The target was methylated-DNA-(protein)-cysteine S-methyltransferase DNA binding protein.

Target sequence: MQQEPDEFAELVLEVAERIPPGRVLSYGDVAELLGRGGPRQVGRVMARWGGGVPWWRVIRADGSPPPGHEVRALQEYLAEGTPLGQDGTRVDMRRARWDGRS

Starting minibinder: PPLSPEERERREREEASGKIRIQLLAVLAQIRKTADEEQRKIIAEFAKIVSKMSFDEAMYLLKEVIKIHEIGDTEKIKKDLKKLLEDLIKAQ

The two are predicted to dock like this:
């Protein structure tokens, strides 16, 4: 049983830590930035080890917060000024997507 | 085995409570779209206490925030939301 993040998981967590307040990446965006893995593998890392990083900044491509964590994620988006969609329950990915710089 | 009636009722109450809090945060997000910097800070502070509320408190506040949003006057919205937040912090 693996009790520590492997190299891929550590890279995913490092990316999540670097996303600025008010910006987000999709799971696929993280994989693309790393040049390896896919959205499913990124999602599993976030689910297992994401509790210590700004996990609300790594989300589904449709802007949905992680299931079961919507209240906490929305609290963080409101605090950080993250652009939200028309109904206020999803991130506006077009406006909020981080370009990977800074 | 299937959930007991007591466990199912508990899950349903927790789900309803979460939905009310999400709705409250969503209405705050809609107000934020036309908010100035000061009002955005007020909304952010309001959002921090939402998860600490009981179901009844969340229901009450959702109704109040909806009324405030429907006013449509930006200055009155700011005033009423600030007073509502101050009253809530005092009650904590």
């Amino acid at each position: 049983m693996q009790q520590e993040p492997d190299e891929f998981a550590e890279l995913v967590l490092e990316v999540a830590e670097r996303i600025p307040p008010g910006r987000v990446l999709s799971y696929g965006d993280v994989a693309e930035l790393l040049g390896r893995g896919g959205p499913r593998q990124v999602g599993r890392v976030m689910a297992r080890w994401g509790g210590g990083v700004p996990w609300w900044r790594v989300i589904r491509a449709d802007g949905s917060p992680p299931p079961g964590h919507e209240v906490r994620a929305l609290q963080e988006y409101l605090a950080e000024g993250t652009p939200l969609g028309q109904d206020g329950t999803r991130v506006d990915m077009r406006r909020a997507r981080w370009d990977g710089r800074s | 085995p299937p959930l007991s009636p007591e466990e199912r009722e508990r899950r349903e109450r927790e789900e309803a409570s979460g939905k009310i809090r999400i709705q409250l945060l969503a209405v705050l997000a809609q107000i934020r779209k036309t908010a100035d910097e000061e009002q955005r800070k007020i909304i952010a502070e309001f959002a921090k206490i939402v998860s600490k509320m009981s179901f009844d408190e969340a229901m009450y506040l959702l109704k109040e925030v909806i009324k405030i949003h429907e006013i449509g006057d930006t200055e009155k919205i700011k005033k009423d939301l600030k007073k509502l937040l101050e009253d809530l912090i005092k009650a904590q």

All structures and binding changes described here were predicted by computer, not measured at the bench.

## Mutant 1: Ala29→Ile

Ala29→Ile, in the binder's first helix, decreased predicted affinity. Neither the starting design nor this mutant could be placed reliably on the target, so contacts could not explain the result.

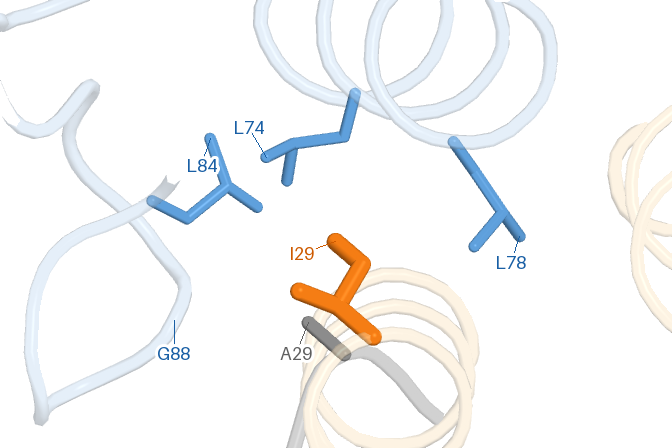
Ala29→Ile, with the old side chain in gray, the new one in orange, and target Leu74, Leu78, Leu84 and Gly88 in blue. Here and below, any dashes link polar atoms that lie close in one sampled model; the text counts only contacts that most of the models share.

## Mutant 2: Gln30→His

Gln30→His scored below the starting design. An imidazole ring replaced a flexible amide in helix 1, and the binding mode remained uncertain.

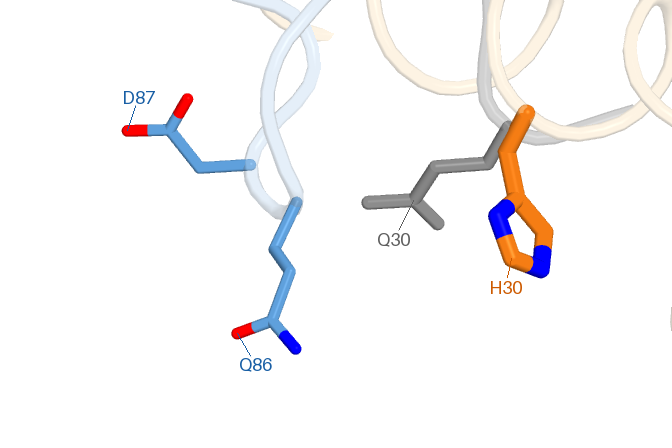
Gln30→His with target Gln86 and Asp87.

## Mutant 3: Arg32→Leu

Arg32→Leu was expected to hurt binding. It removed a charged hydrogen-bond donor from helix 1, though without a dependable model of the complex no lost contact could be identified.

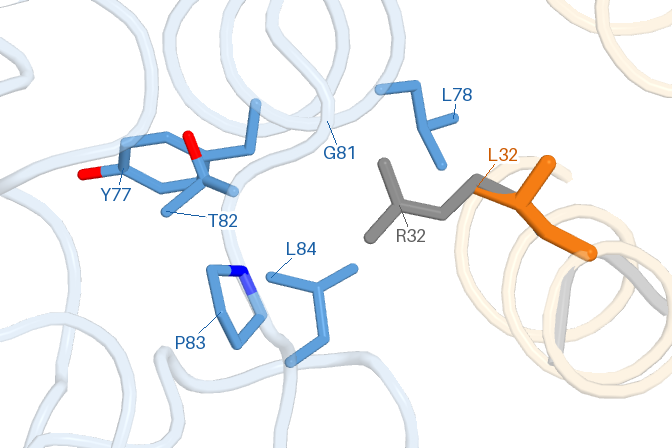
Arg32→Leu with target Tyr77, Leu78, Gly81 and Thr82.

## Mutant 4: Ala29→Asp

Ala29→Asp underperformed in silico. Like the hydrophobic isoleucine, an acidic side chain here left the binder's placement unresolved. The starting sequence remained the best design so far.

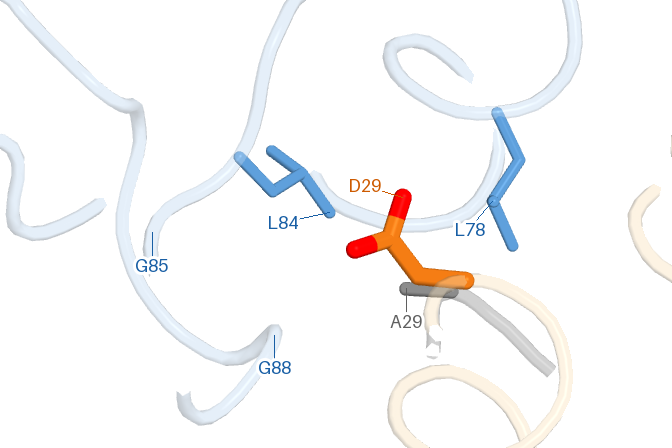
Ala29→Asp with target Leu78, Leu84, Gly85 and Gly88.

## Mutant 5: Gly18→Asn

Gly18→Asn increased predicted affinity greatly and was carried forward. The binder now took up a well-defined position, yet Asn18 only grazed target Val71, which seems too little to explain the gain. Glycine's flexibility makes it costly in a helix, so replacing it may have steadied helix 1, which ran along the target.

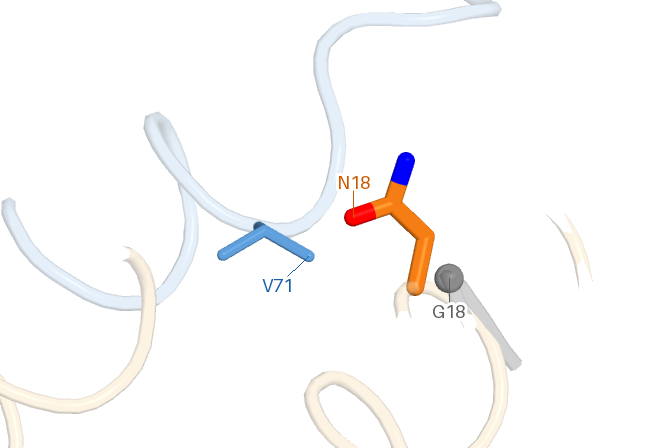
Gly18→Asn with target Val71.

## Mutant 6: Arg32→Glu

Arg32→Glu was predicted to be severely damaging and was dropped. Arg32 had hydrogen-bonded to the backbone of target Tyr77 and Thr82 while resting against Leu78 and Gly81. The mutant had no reliable binding mode. Backbone carbonyls near the end of a helix suit a positively charged donor, a role that neither glutamate nor the earlier leucine could presumably fill.

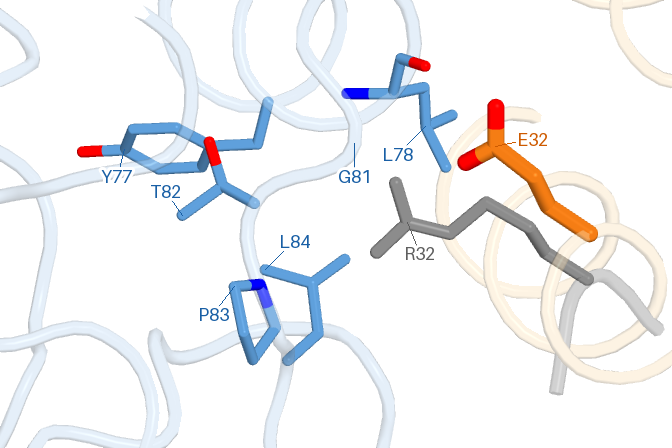
Arg32→Glu, laid onto the earlier design's pose, with target Tyr77, Leu78, Gly81 and Thr82.

## Mutant 7: Ala26→Tyr

Ala26→Tyr scored below the best design so far. Ala26, in helix 1, had sat against target Gly88, whereas tyrosine reached Leu74. Binder Arg32 and Lys33 gained hydrogen bonds to the backbone of target Gly81 and Gln86, respectively. However, binder Arg21 lost target Val71, and binder Ile22 lost Glu70 and Leu74. The bulky ring may have shifted the helix, costing more in packing than the new bonds repaid.

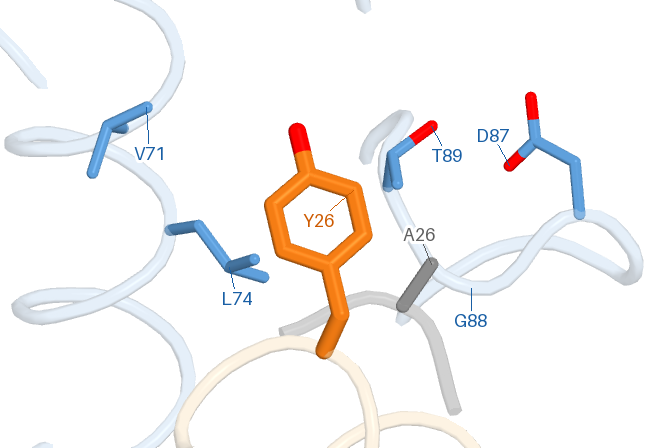
Ala26→Tyr with target Val71, Leu74 and Gly88.

## Mutant 8: Leu25→Tyr

With Leu25→Tyr, predicted affinity decreased sharply. Leu25, in helix 1, had nestled among Val71, Leu74, Gln75 and Leu78 on the target helix, and the mutant could no longer be placed with confidence. Tyrosine was probably too large or too polar for this mostly hydrophobic patch.

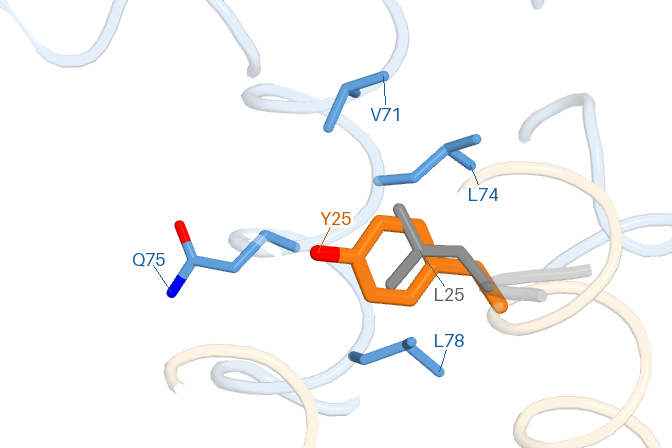
Leu25→Tyr with target Val71, Leu74, Gln75 and Leu78.

## Mutant 9: Leu25→Val

Leu25→Val scored far below the best design so far, again leaving the complex ill-defined. Valine is hydrophobic, but it is shorter than leucine and less favorable in a helix. The patch appeared to need leucine's reach and shape, and Leu25 stayed.

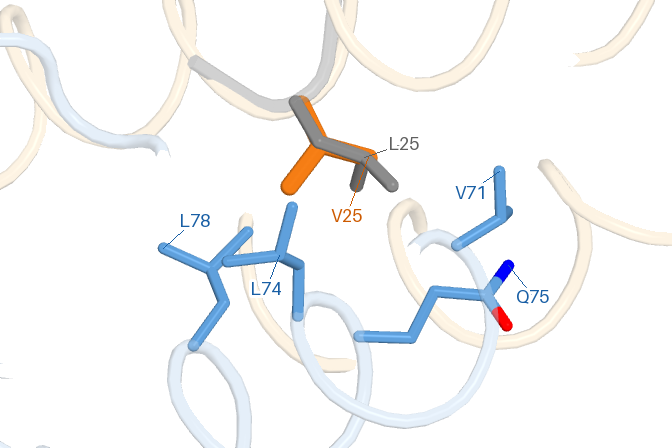
Leu25→Val with target Val71, Leu74, Gln75 and Leu78.

## Mutant 10: Ala26→Ile, Ala29→Gly, Arg32→Met

Together, Ala26→Ile, Ala29→Gly and Arg32→Met were expected to hurt binding badly, and none was kept. Ala26 had met target Gly88, Ala29 had brushed Leu78, Leu84 and Gly88, and Arg32 had held the target backbone. No dependable arrangement remained. Crowding by isoleucine, a helix loosened by glycine and methionine's inability to replace arginine's hydrogen bonds were all plausible causes that could not be separated.

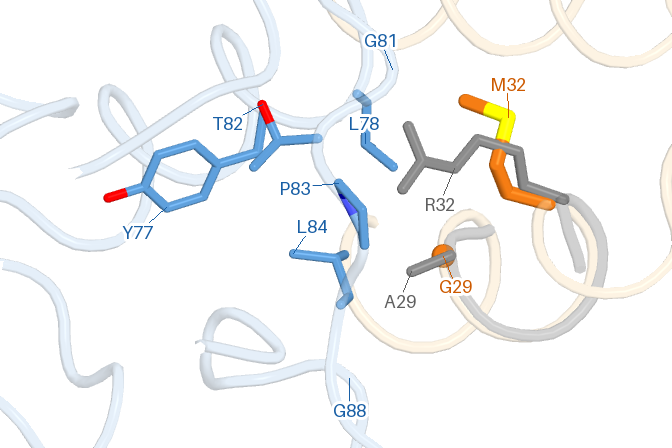
Arg32→Met and Ala29→Gly with target Tyr77, Leu78, Thr82, Leu84 and Gly88.

## Mutant 11: Asn18→Glu, Ser51→Asp, Tyr60→Phe

The combination of Asn18→Glu, Ser51→Asp and Tyr60→Phe underperformed in silico and was set aside. Glu18 made fuller contact with target Val71. In helix 2, Asp51 kept serine's hydrogen bond to target Gln75 and added packing against it. Position 60, in helix 3, had no consistent target contact either way. Elsewhere, binder Arg21, Ile22 and Ile43 lost touch with target Val71, Leu74 and Leu78, respectively, which may have outweighed the local gains.

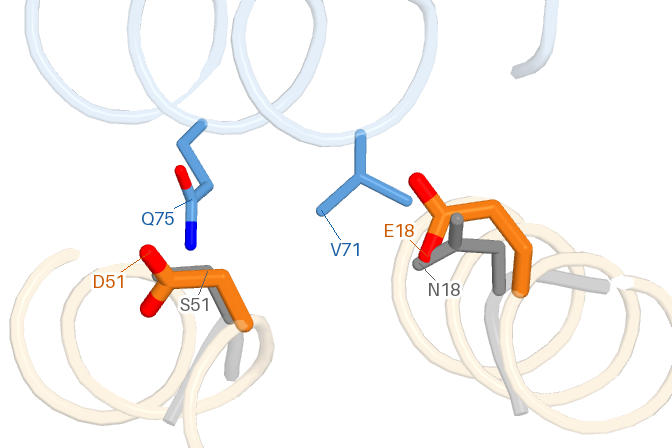
Ser51→Asp and Asn18→Glu with target Val71 and Gln75.

## Mutant 12: Lys33→Arg

Lys33→Arg was predicted to be advantageous and joined Asn18 in the best design so far. Lys33, in helix 1, had hydrogen-bonded to the backbone of target Gly85. Arginine instead lay near target Arg95, a pairing of like charges that does not explain a gain. The benefit may have been indirect, since binder Gln30 acquired a hydrogen bond to the backbone of target Asp87.

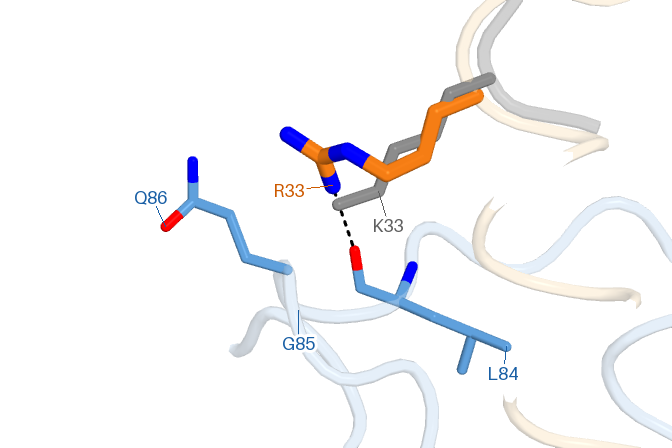
Lys33→Arg with target Leu84, Gly85 and Gln86.

## Mutant 13: Leu61→Tyr

Leu61→Tyr outperformed the best design so far in silico and was retained. Neither side chain at this helix 3 position touched the target consistently, so contacts did not account for the result. An effect on the binder's own fold was one possibility.

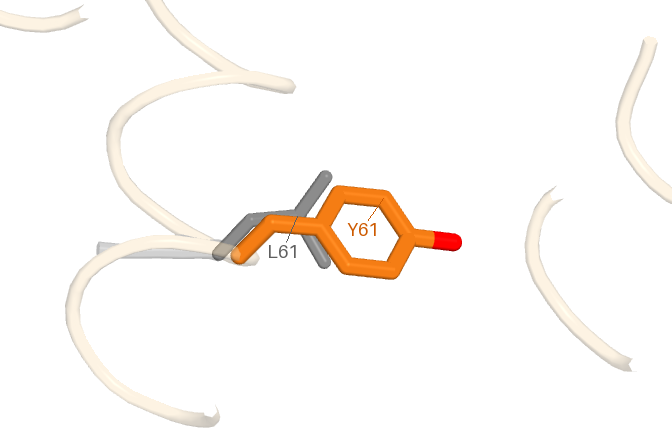
Leu61→Tyr, with no target residue near enough to be drawn.

## Mutant 14: Leu25→Phe, Ala29→Leu, Lys48→Thr

Leu25→Phe, Ala29→Leu and Lys48→Thr together decreased predicted affinity steeply and were discarded. Leu25 had occupied its hydrophobic patch, Ala29 had lain against target Gly88, and Lys48 in helix 2 had hydrogen-bonded through its backbone to target Gln75. The mutant's placement was uncertain. Larger side chains at 25 and 29 may have pushed the surfaces apart, but no single change could be blamed.

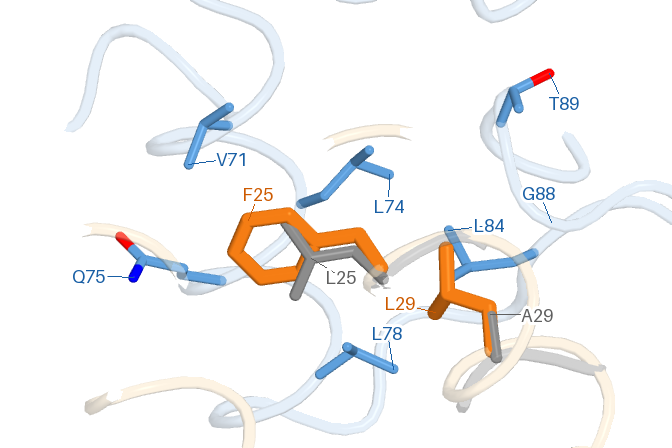
Leu25→Phe and Ala29→Leu, laid onto the earlier design's pose, with target Val71, Leu74, Gln75, Leu78 and Gly88.

## Mutant 15: Ala29→Asn, Ala47→His, Ser51→Asn

The mutant carrying Ala29→Asn, Ala47→His and Ser51→Asn scored far below the best design so far. Ala47, in helix 2, had touched target Leu78 and made a backbone hydrogen bond to Gln75. Ser51 had also bonded to Gln75, and Ala29 had met target Gly88. Each change enlarged a small interface residue, so crowding may explain why no clear binding mode survived.

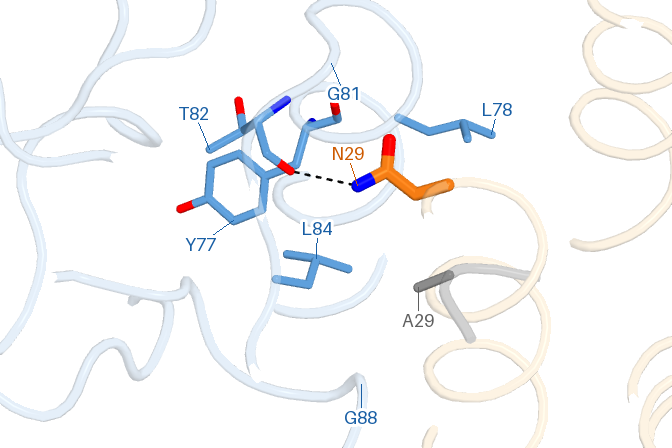
Ala29→Asn with target Leu78, Leu84 and Gly88.

## Mutant 16: Arg21→Lys, Lys48→Gly, Ser51→Asp

Arg21→Lys, Lys48→Gly and Ser51→Asp were jointly expected to help binding, and all were kept. Asp51 again preserved the hydrogen bond to target Gln75 and added packing. Lys21 only skimmed target Val71, where arginine had rested, and Gly48 barely reached Gln75, losing the backbone bond. Binder Ile22 and Ile43 also lost target Val71 and Leu78, respectively. These contacts explained the gain poorly, and Asp51, which also appeared in the lower-scoring mutant 11, could not be credited alone.

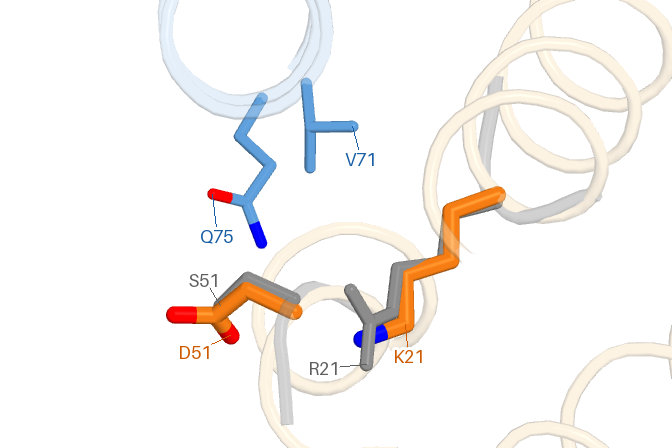
Ser51→Asp and Arg21→Lys with target Val71 and Gln75.

## What the predictions favored

Mutant 16 was the best design overall, with predicted affinity far above that of the start. It carried Gly18→Asn, Arg21→Lys, Lys33→Arg, Lys48→Gly, Ser51→Asp and Leu61→Tyr.

Final sequence: PPLSPEERERREREEASNKIKIQLLAVLAQIRRTADEEQRKIIAEFAGIVDKMSFDEAMYYLKEVIKIHEIGDTEKIKKDLKKLLEDLIKAQ

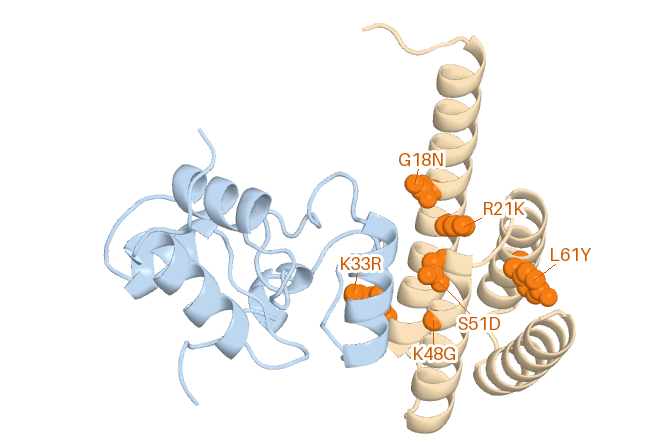
The final complex, with the target in pale blue, the binder in pale orange and side chains that differ from the start as orange spheres.

The predictions favored a binder whose first helix spanned the target's helix and adjoining loop. Leucine suited position 25, against target Val71, Leu74 and Gln75, with binder Ile22 nearby on Glu70. Position 32 called for arginine, a long donor that bonded to the backbone of target Thr82. Small alanines suited positions 26 and 29, opposite target Gly88. In the final model, binder Gln30 and Arg33 hydrogen-bonded to the loop backbone at Asp87 and Leu84. From helix 2, a small Ala47 and a short, polar residue at 51 engaged target Gln75.

The models disfavored tyrosine or valine at 25, added bulk at 26 or 29, histidine at 30 and loss of arginine at 32. They also preferred asparagine to glycine at 18 and tyrosine to leucine at 61, suggesting that the helices supporting the interface mattered even where they scarcely met the target.